A loop phenylalanine of EEF1A lysine methyltransferase 4, the target here, lies at the heart of a site where all three CDR loops of a nanobody binder meet. Every structure below is computed rather than measured, and every verdict on binding is a prediction drawn from the modelled interface.

Target sequence: MNGTLEIPKDNSRYSDVAYWDARYRQEATYDWLVPYENYAFLLRKHVRQSDRILMLGCGNSPLSELMFRDGFRNVENIDYSAVVIDNMASHCDHCSQMKWHVMDATQLHFPDSSFDVVIEKATLDAMMVRERDPWNLSEATQLQVDLVLREVSRVLRDGGRFVSITFSQPHFRGPLYAKPDFRWSLETHEFGENFHYFYYLMTKGQTLRPEAVFTYRPPVVRRRSHPSRSSESEGEDFLLKISTS

Starting nanobody: EVQLLESGGGEVQPGGSLRLSCAASGFTEPVFFTSWYRQAPGKQREWVSTIIWDGGTHYAESVKGRFTISRDNAKNTLYLQMSSLRAEDTAVYYCATASDLRGPPTDVSAYTYWGQGTLVTVKP

Predicted complex (target, then binder):
Amino acid sequence: MNGTLEIPKDNSRYSDVAYWDARYRQEATYDWLVPYENYAFLLRKHVRQSDRILMLGCGNSPLSELMFRDGFRNVENIDYSAVVIDNMASHCDHCSQMKWHVMDATQLHFPDSSFDVVIEKATLDAMMVRERDPWNLSEATQLQVDLVLREVSRVLRDGGRFVSITFSQPHFRGPLYAKPDFRWSLETHEFGENFHYFYYLMTKGQTLRPEAVFTYRPPVVRRRSHPSRSSESEGEDFLLKISTS
Amino acid sequence: EVQLLESGGGEVQPGGSLRLSCAASGFTEPVFFTSWYRQAPGKQREWVSTIIWDGGTHYAESVKGRFTISRDNAKNTLYLQMSSLRAEDTAVYYCATASDLRGPPTDVSAYTYWGQGTLVTVKP
């Protein structure tokens, strides 16, 4: 495995890099998805201030800086965009303990079992948002997501935790996370007032329990019957992404 | 140029049903989520429902069980099926899309593009 960051082998990933580089040249910082204060209580529960933390796909989010101010000092940030890494390292120069690396998340340049915690917020969403059918991800996207998760599992120590923060519901995220090969358990937490977000917690070295597997069938809802009347499309199965030439 | 065009509004009796449509065109950016908002006379815009890129749906408490958001990617159209309509549902209904994750779907500033709206009137 090459120890240096390389240009993605897939043109779709290269196109994504160019898109994000252009965005980051125009913006200093932007708090993606949801502010830190809305889920900080969950992070304080699962992350110790002494933990070595990897921020996966940091972007231009202030999350790492806010965590630093909250006492989580040992944070390493990675993103595939050299533009955003340069910008954020300059922006956060008062947090000199934090580290910033240009790195492909599918090929992490860290030893096995070297982190206590890995955190991602909306990075996996950004990787998948261009898919036309999220129920049937393209093979290329499935491989990329699987490679990222495999690398996350590899760099986590036994008892270490992967935290994934998104608005994506358990029926969609469960199948991505709940694979025995990753050797972690899966918990789901909800947070938010008017709009609920999801905080997925994977603990390395714990057994993936059948009831936590997101091939999980929904509980039988007494009001719910099989809708034999609707024979065609389900709106939730379609991508909203629109191609217009 | 991105365009969003709502249609399907009209007058309806209490307890009635309507289906709103939002035809979308001109997108070259990813769409993270698409939402319906409404604005009653003299009130601020109020979040109604969101469908995110993975097809997951979310609803304001005031409309849960009565409204259903959906989309048809082949037609590039977002729908809001409204049933059990009440007088307090009277409003101009807007669709909006977010090409990034700058804020929660319940914040009007999260949206990149807005339609011009379609009026729904539920008679008292």

Residues are numbered sequentially along each chain, not by an antibody scheme, making that phenylalanine Phe167. Each mutant is made from and compared with the baseline, the best design so far.

Problem 1. In CDR1, the binder's Phe33 rests against target Phe167. What does p.Phe33Glu do?

Solution. Predicted binding is greatly reduced, and the baseline stays. No reliable bound arrangement emerges. A charged carboxylate is probably a poor substitute for a ring beside an aromatic partner.

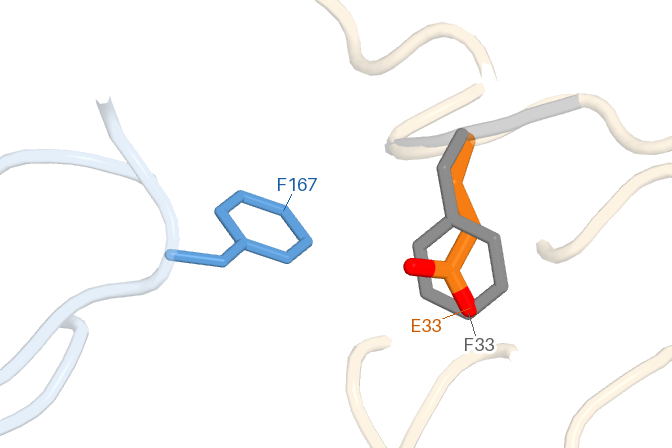
The p.Phe33Glu mutant is laid onto the earlier design's pose, with the old side chain gray, the new one orange and target Phe167 blue. Only one of the repeated predictions is pictured each time, with dashes for its possible hydrogen bonds; only those that persist from model to model count as bonds in the text.

Problem 2. How does p.Phe33Trp, a larger ring at the same contact with target Phe167, fare?

Solution. The modelled interface deteriorates, so Phe33 remains. This mutant also cannot be placed with confidence. Taken with the glutamate result, this suggests that the position needs a nonpolar side chain of limited size.

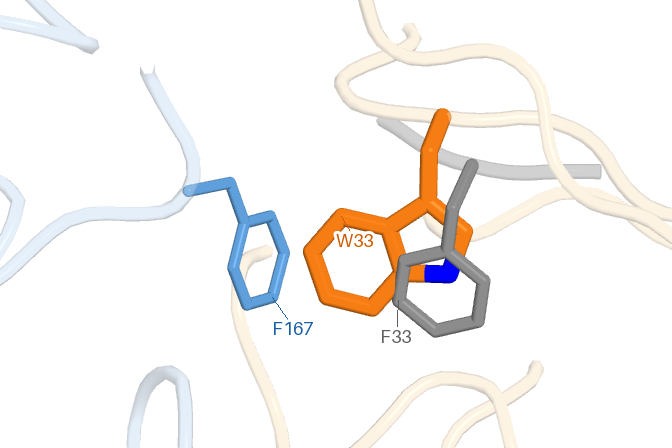
The change p.Phe33Trp is shown beside target Phe167.

Problem 3. Trp53 in CDR2 hydrogen-bonds to target Asp125 and contacts Met128, Val129, Pro134 and Phe167. What follows from p.Trp53Tyr?

Solution. Predicted binding is improved, and this mutant becomes the baseline. As the binder resettles, Tyr53 gives up Pro134, keeps the other partners and adds a hydrogen bond to target Arg173. Its hydroxyl, able to both donate and accept, likely suits a pocket holding an acid and a base.

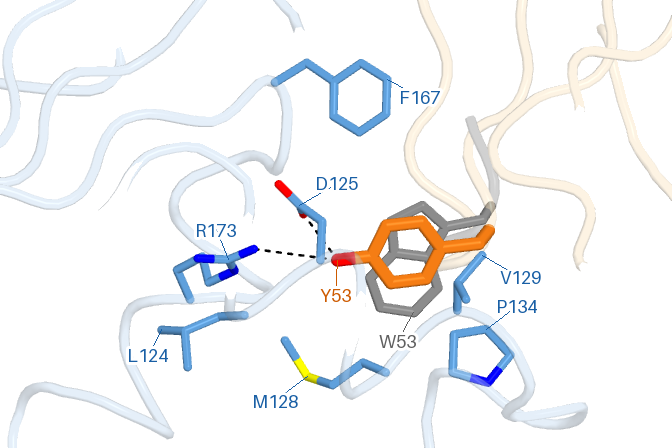
Target Asp125, Met128, Val129, Pro134, Phe167 and Arg173 surround p.Trp53Tyr.

Problem 4. Pro104 in CDR3 only grazes target Leu33 and Tyr197. What is the effect of p.Pro104Met?

Solution. The modelled interface improves, and Met104 joins Tyr53 in the baseline. It lies against target Val34, Pro35 and Tyr197, so its long, flexible side chain probably reaches a nonpolar patch that proline cannot. The binder also moves: its Ile52 gains target Ser168 and its Pro105 gains Phe167, while its Arg102 loses a salt bridge to Glu27.

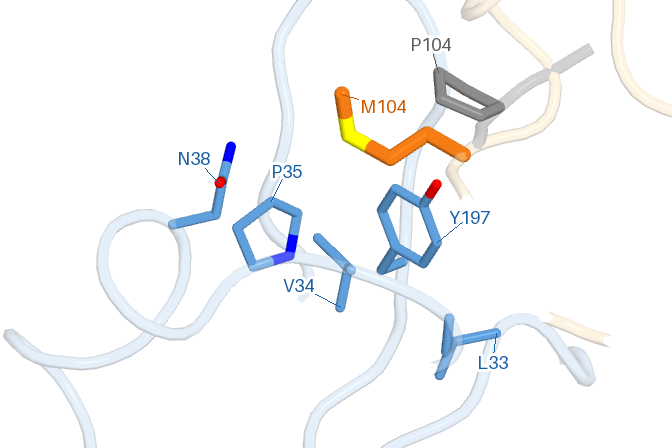
The change p.Pro104Met appears with target Leu33, Val34, Pro35 and Tyr197.

Problem 5. The binder's Tyr53 hydrogen-bonds to target Asp125 and Arg173 and nestles against Asp125, Met128, Val129 and Phe167. What happens with p.Tyr53Phe?

Solution. This change is expected to reduce affinity sharply, and Tyr53 stays. The ring keeps its packing partners, but the hydrogen bonds vanish. In the shifted complex, binder Arg102 regains target Glu27 and binder His58 stops packing against Gln169. Since only the hydroxyl is removed, its bonds are the likeliest explanation.

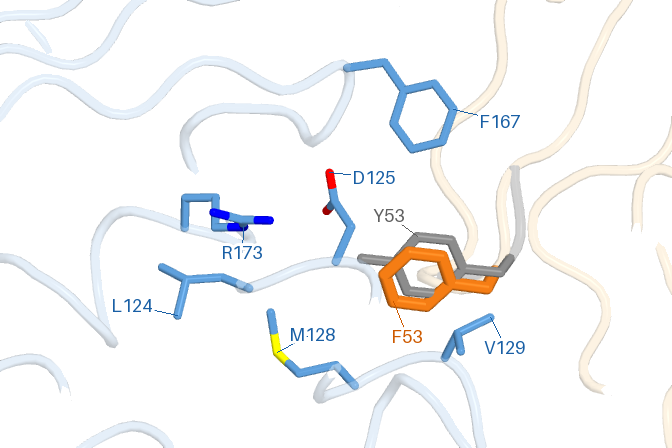
Target Asp125, Met128, Val129, Phe167 and Arg173 frame p.Tyr53Phe.

Problem 6. In the same pocket by target Asp125 and Arg173, how does the aliphatic side chain of p.Tyr53Leu compare?

Solution. The modelled interface deteriorates severely, and the change is dropped. No dependable complex is predicted, plausibly because leucine supplies neither a flat ring nor a hydrogen-bonding group.

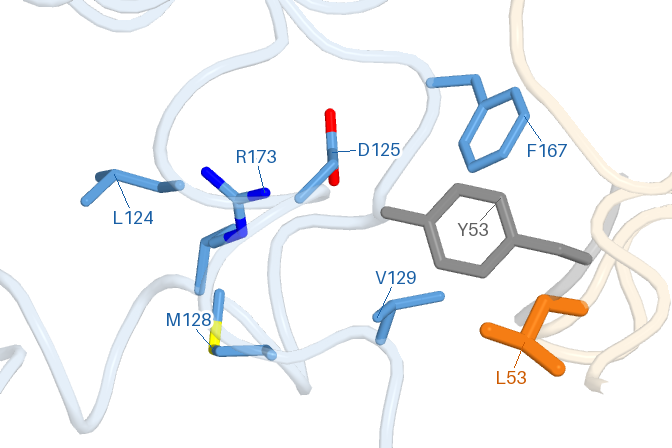
The change p.Tyr53Leu is drawn among target Asp125, Met128, Val129, Phe167 and Arg173.

Problem 7. Pro105 in CDR3 sits against target Phe167 and Phe195. What comes of p.Pro105Asn?

Solution. Predicted binding is much reduced, so Pro105 is retained. The mutant's placement is uncertain. Proline offers a nonpolar ring and restrains the loop, and a polar, more flexible asparagine may forfeit both advantages.

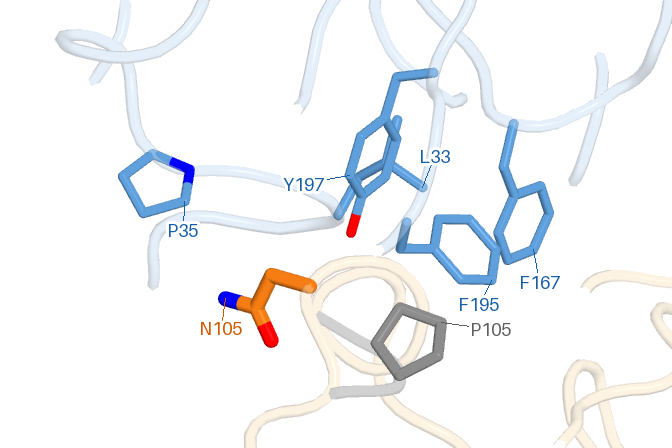
Laid onto the earlier design's pose, p.Pro105Asn is seen with target Phe167, Phe195 and Tyr197.

Problem 8. Thr28 in CDR1 has no lasting contact with the target. Does p.Thr28Ile matter?

Solution. Predicted binding is essentially unchanged, and the baseline stands. The binder shifts and Ile28 brushes target Ile7, apparently too lightly to count.

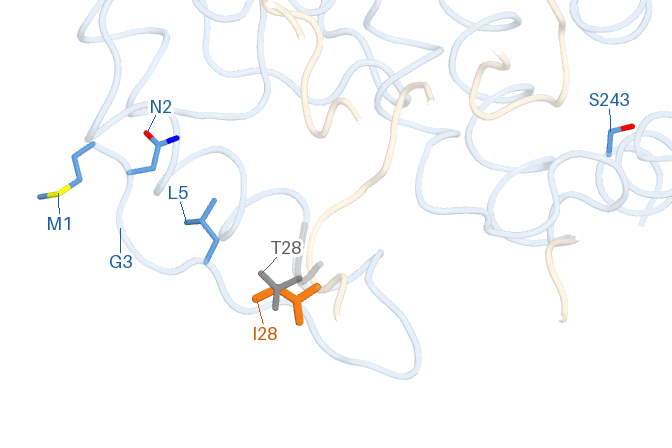
The change p.Thr28Ile is shown with target Met1, Asn2, Gly3, Leu5 and Ser243.

Problem 9. Nearby in CDR1, Gly26 also lacks a regular partner on the target. What about p.Gly26Tyr?

Solution. The change is expected to reduce affinity and is not kept. Tyr26 finds no stable partner either. As the binder moves, its Glu29 meets target Ile7 and its His58 loses packing against Gln169. These contacts do not clearly explain the result, though the loop may need glycine's backbone freedom.

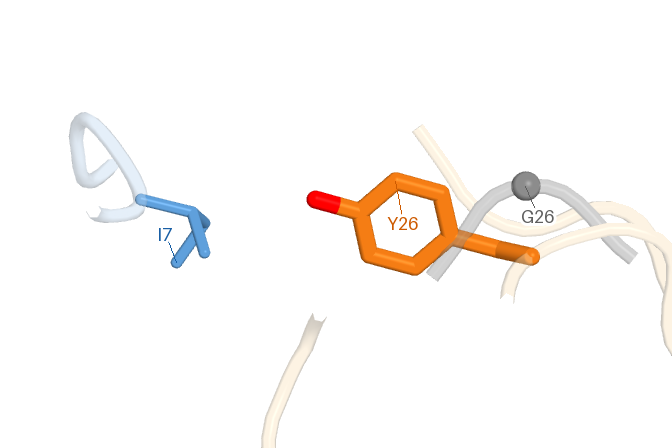
Target Ile7 accompanies p.Gly26Tyr, with the old binder laid onto the new pose.

Problem 10. Ser99 in CDR3 makes no consistent target contact. How does p.Ser99Gln fare?

Solution. The modelled interface is about as good as before, and Ser99 stays. Binder Pro30 picks up target Tyr14 in a shifted fit, but Gln99 remains unengaged, which may be why its length matters little.

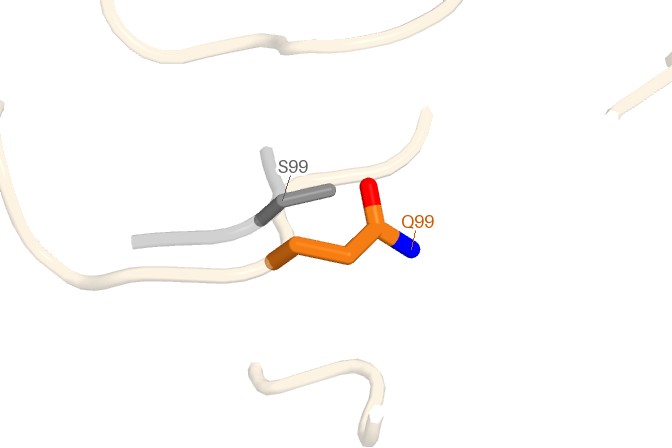
The change p.Ser99Gln has no target residue close enough to be drawn.

Problem 11. Arg102 in CDR3 lightly touches target Asp31 and Trp32. What does p.Arg102Lys bring?

Solution. Predicted binding stays roughly level, leaving the baseline in place. Lys102 leans on target Tyr30, while the repositioned binder loses the contacts of its Pro105 with Phe167 and its Thr106 with Phe195. The charge is conserved, and the gain and losses may cancel.

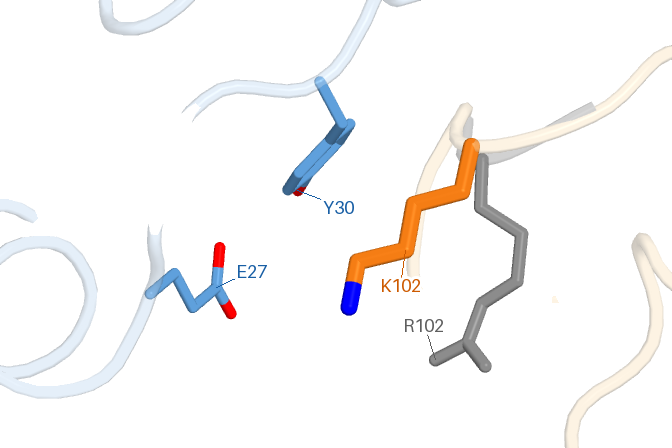
With the old binder laid onto the new pose, p.Arg102Lys appears beside target Glu27 and Tyr30.

Problem 12. Binder Tyr53 links target Asp125 and Arg173. With Met104 now in the binder, what is the effect of p.Tyr53Trp?

Solution. The modelled interface deteriorates, and tyrosine is kept. Although the binder shifts, Trp53 has the same packing partners and bonds to Asp125, but not to Arg173. Its ring NH can only donate a hydrogen bond, which may explain why it falls between tyrosine and phenylalanine.

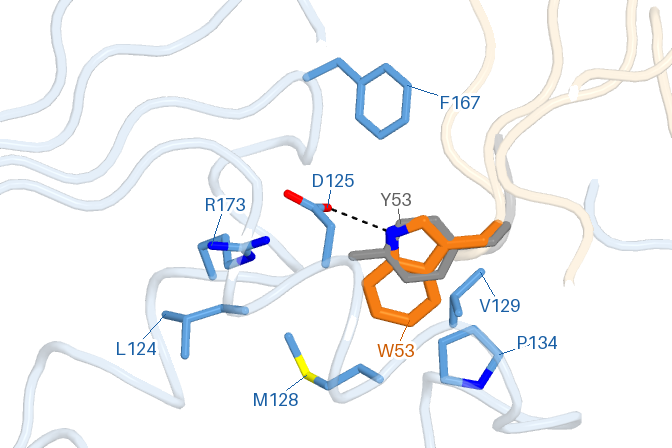
Target Asp125, Met128, Val129, Pro134, Phe167 and Arg173 are drawn around p.Tyr53Trp.

Problem 13. Gly56 in CDR2 skims target Gln169 and Phe172. What results from p.Gly56Ile?

Solution. A large drop in affinity is expected, so Gly56 remains. The binder finds no convincing position on the target. A branched side chain may crowd this close approach or strain the CDR2 turn.

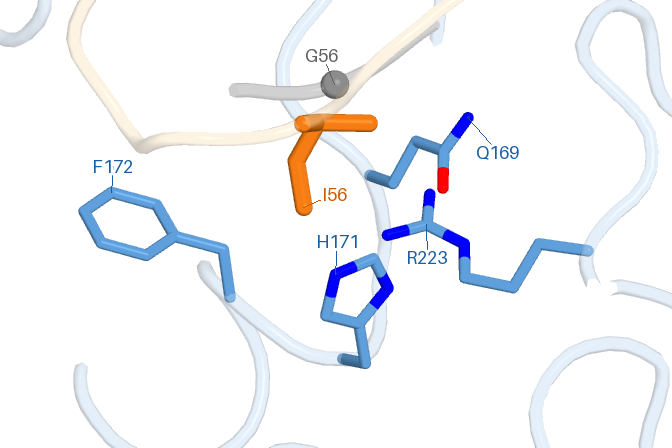
The change p.Gly56Ile is shown with target Gln169, His171, Phe172 and Arg223.

Problem 14. His58 in CDR2 hydrogen-bonds to target Gln169 and lies against both it and Phe195. How does p.His58Asn compare?

Solution. This change is expected to enhance affinity, and Asn58 enters the baseline. It keeps Phe195 and hydrogen-bonds to the backbone of target His196. The binder resettles: its Asp54 packs against Ser168 and bonds to the Gln169 backbone, and its Asn73 bonds to the Arg132 backbone. Meanwhile binder Ile52 leaves Ser168, and binder Thr57 loses its backbone bond to Gln169. The compact amide probably lets CDR2 fit the target's loops better.

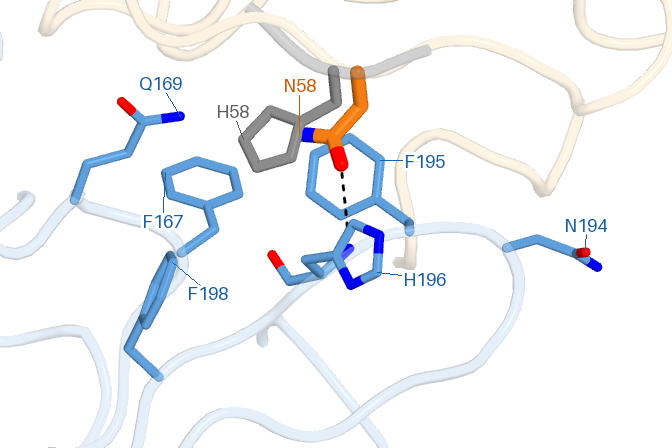
Target Gln169, Asn194, Phe195 and His196 neighbour p.His58Asn.

Problem 15. In this baseline, binder Tyr53 still bonds to target Asp125 and Arg173 beside Met128, Val129 and Phe167. What does p.Tyr53Ile do?

Solution. Predicted binding is greatly reduced, and the change is set aside. No trustworthy arrangement is found. As with leucine, hydrophobic bulk alone seems unable to replace a hydrogen-bonding ring.

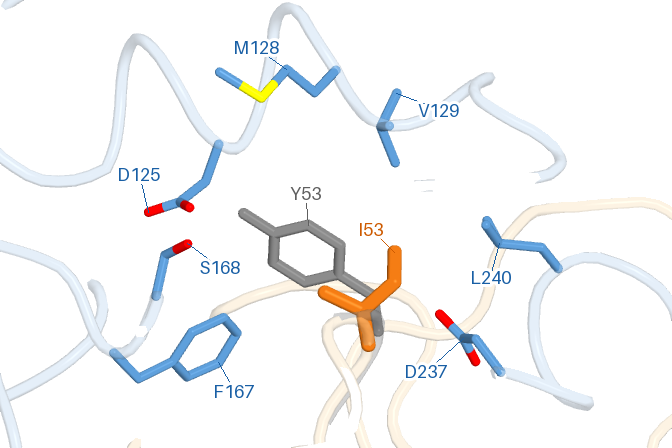
The change p.Tyr53Ile appears with target Asp125, Met128, Val129 and Phe167.

Problem 16. Binder Thr28 now makes glancing contact with target Ile7. What follows from p.Thr28Met?

Solution. Predicted binding is about the same, so Thr28 stays. The binder shifts, and Met28 holds no persistent contact. Together with the isoleucine result, this suggests a tolerant position at the rim.

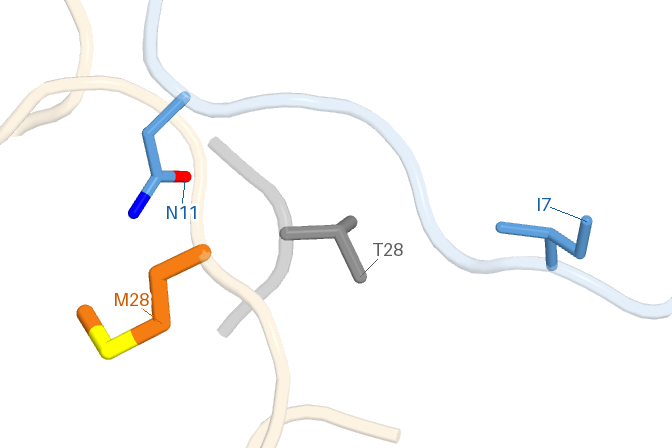
Target Ile7 and Asn11 are drawn with p.Thr28Met.

The best design overall carries p.Trp53Tyr, p.His58Asn and p.Pro104Met. Its interface is modelled with confidence, and its predicted binding is greatly improved over the start.

Final nanobody: EVQLLESGGGEVQPGGSLRLSCAASGFTEPVFFTSWYRQAPGKQREWVSTIIYDGGTNYAESVKGRFTISRDNAKNTLYLQMSSLRAEDTAVYYCATASDLRGMPTDVSAYTYWGQGTLVTVKP

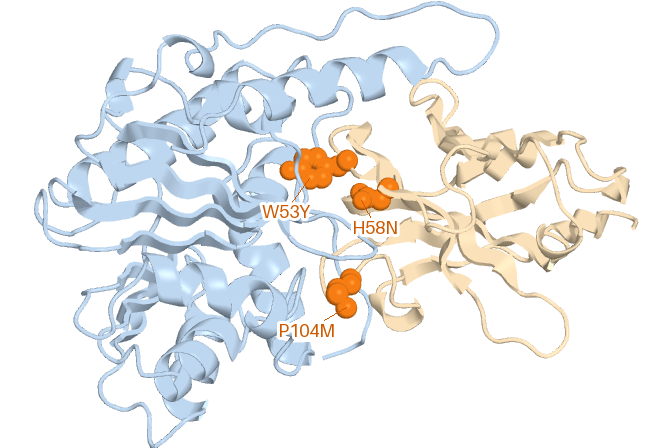
The whole final complex shows the target in pale blue and the binder in pale orange, with side chains that differ from the start as orange spheres.

Against this target, the predictions favor a binder that covers the loop phenylalanines with well-fitted, largely nonpolar side chains. Binder Phe33, Ile52, Tyr53, Leu101 and Pro105 gather around target Phe167, while binder Trp47, Thr50, Asn58 and Pro105 meet Phe195. A long nonpolar side chain at binder position 104 extends this surface to target Val34 and Pro35.

They also favor precisely placed polar groups. Binder position 53 does best with tyrosine, whose hydroxyl reaches target Asp125 and Arg173, and position 58 with a small amide that bonds to the His196 backbone. The model also shows binder Asp100 in a salt bridge with target Arg23, and binder Asp54 bonded to Ser168, though no mutant tests either.

The changes to avoid, by these predictions, are an acid or a larger ring at binder position 33, purely hydrophobic side chains at 53, a polar replacement for Pro105, and bulk in place of Gly26 or Gly56. Those tried at 28, 99 and 102 make little predicted difference.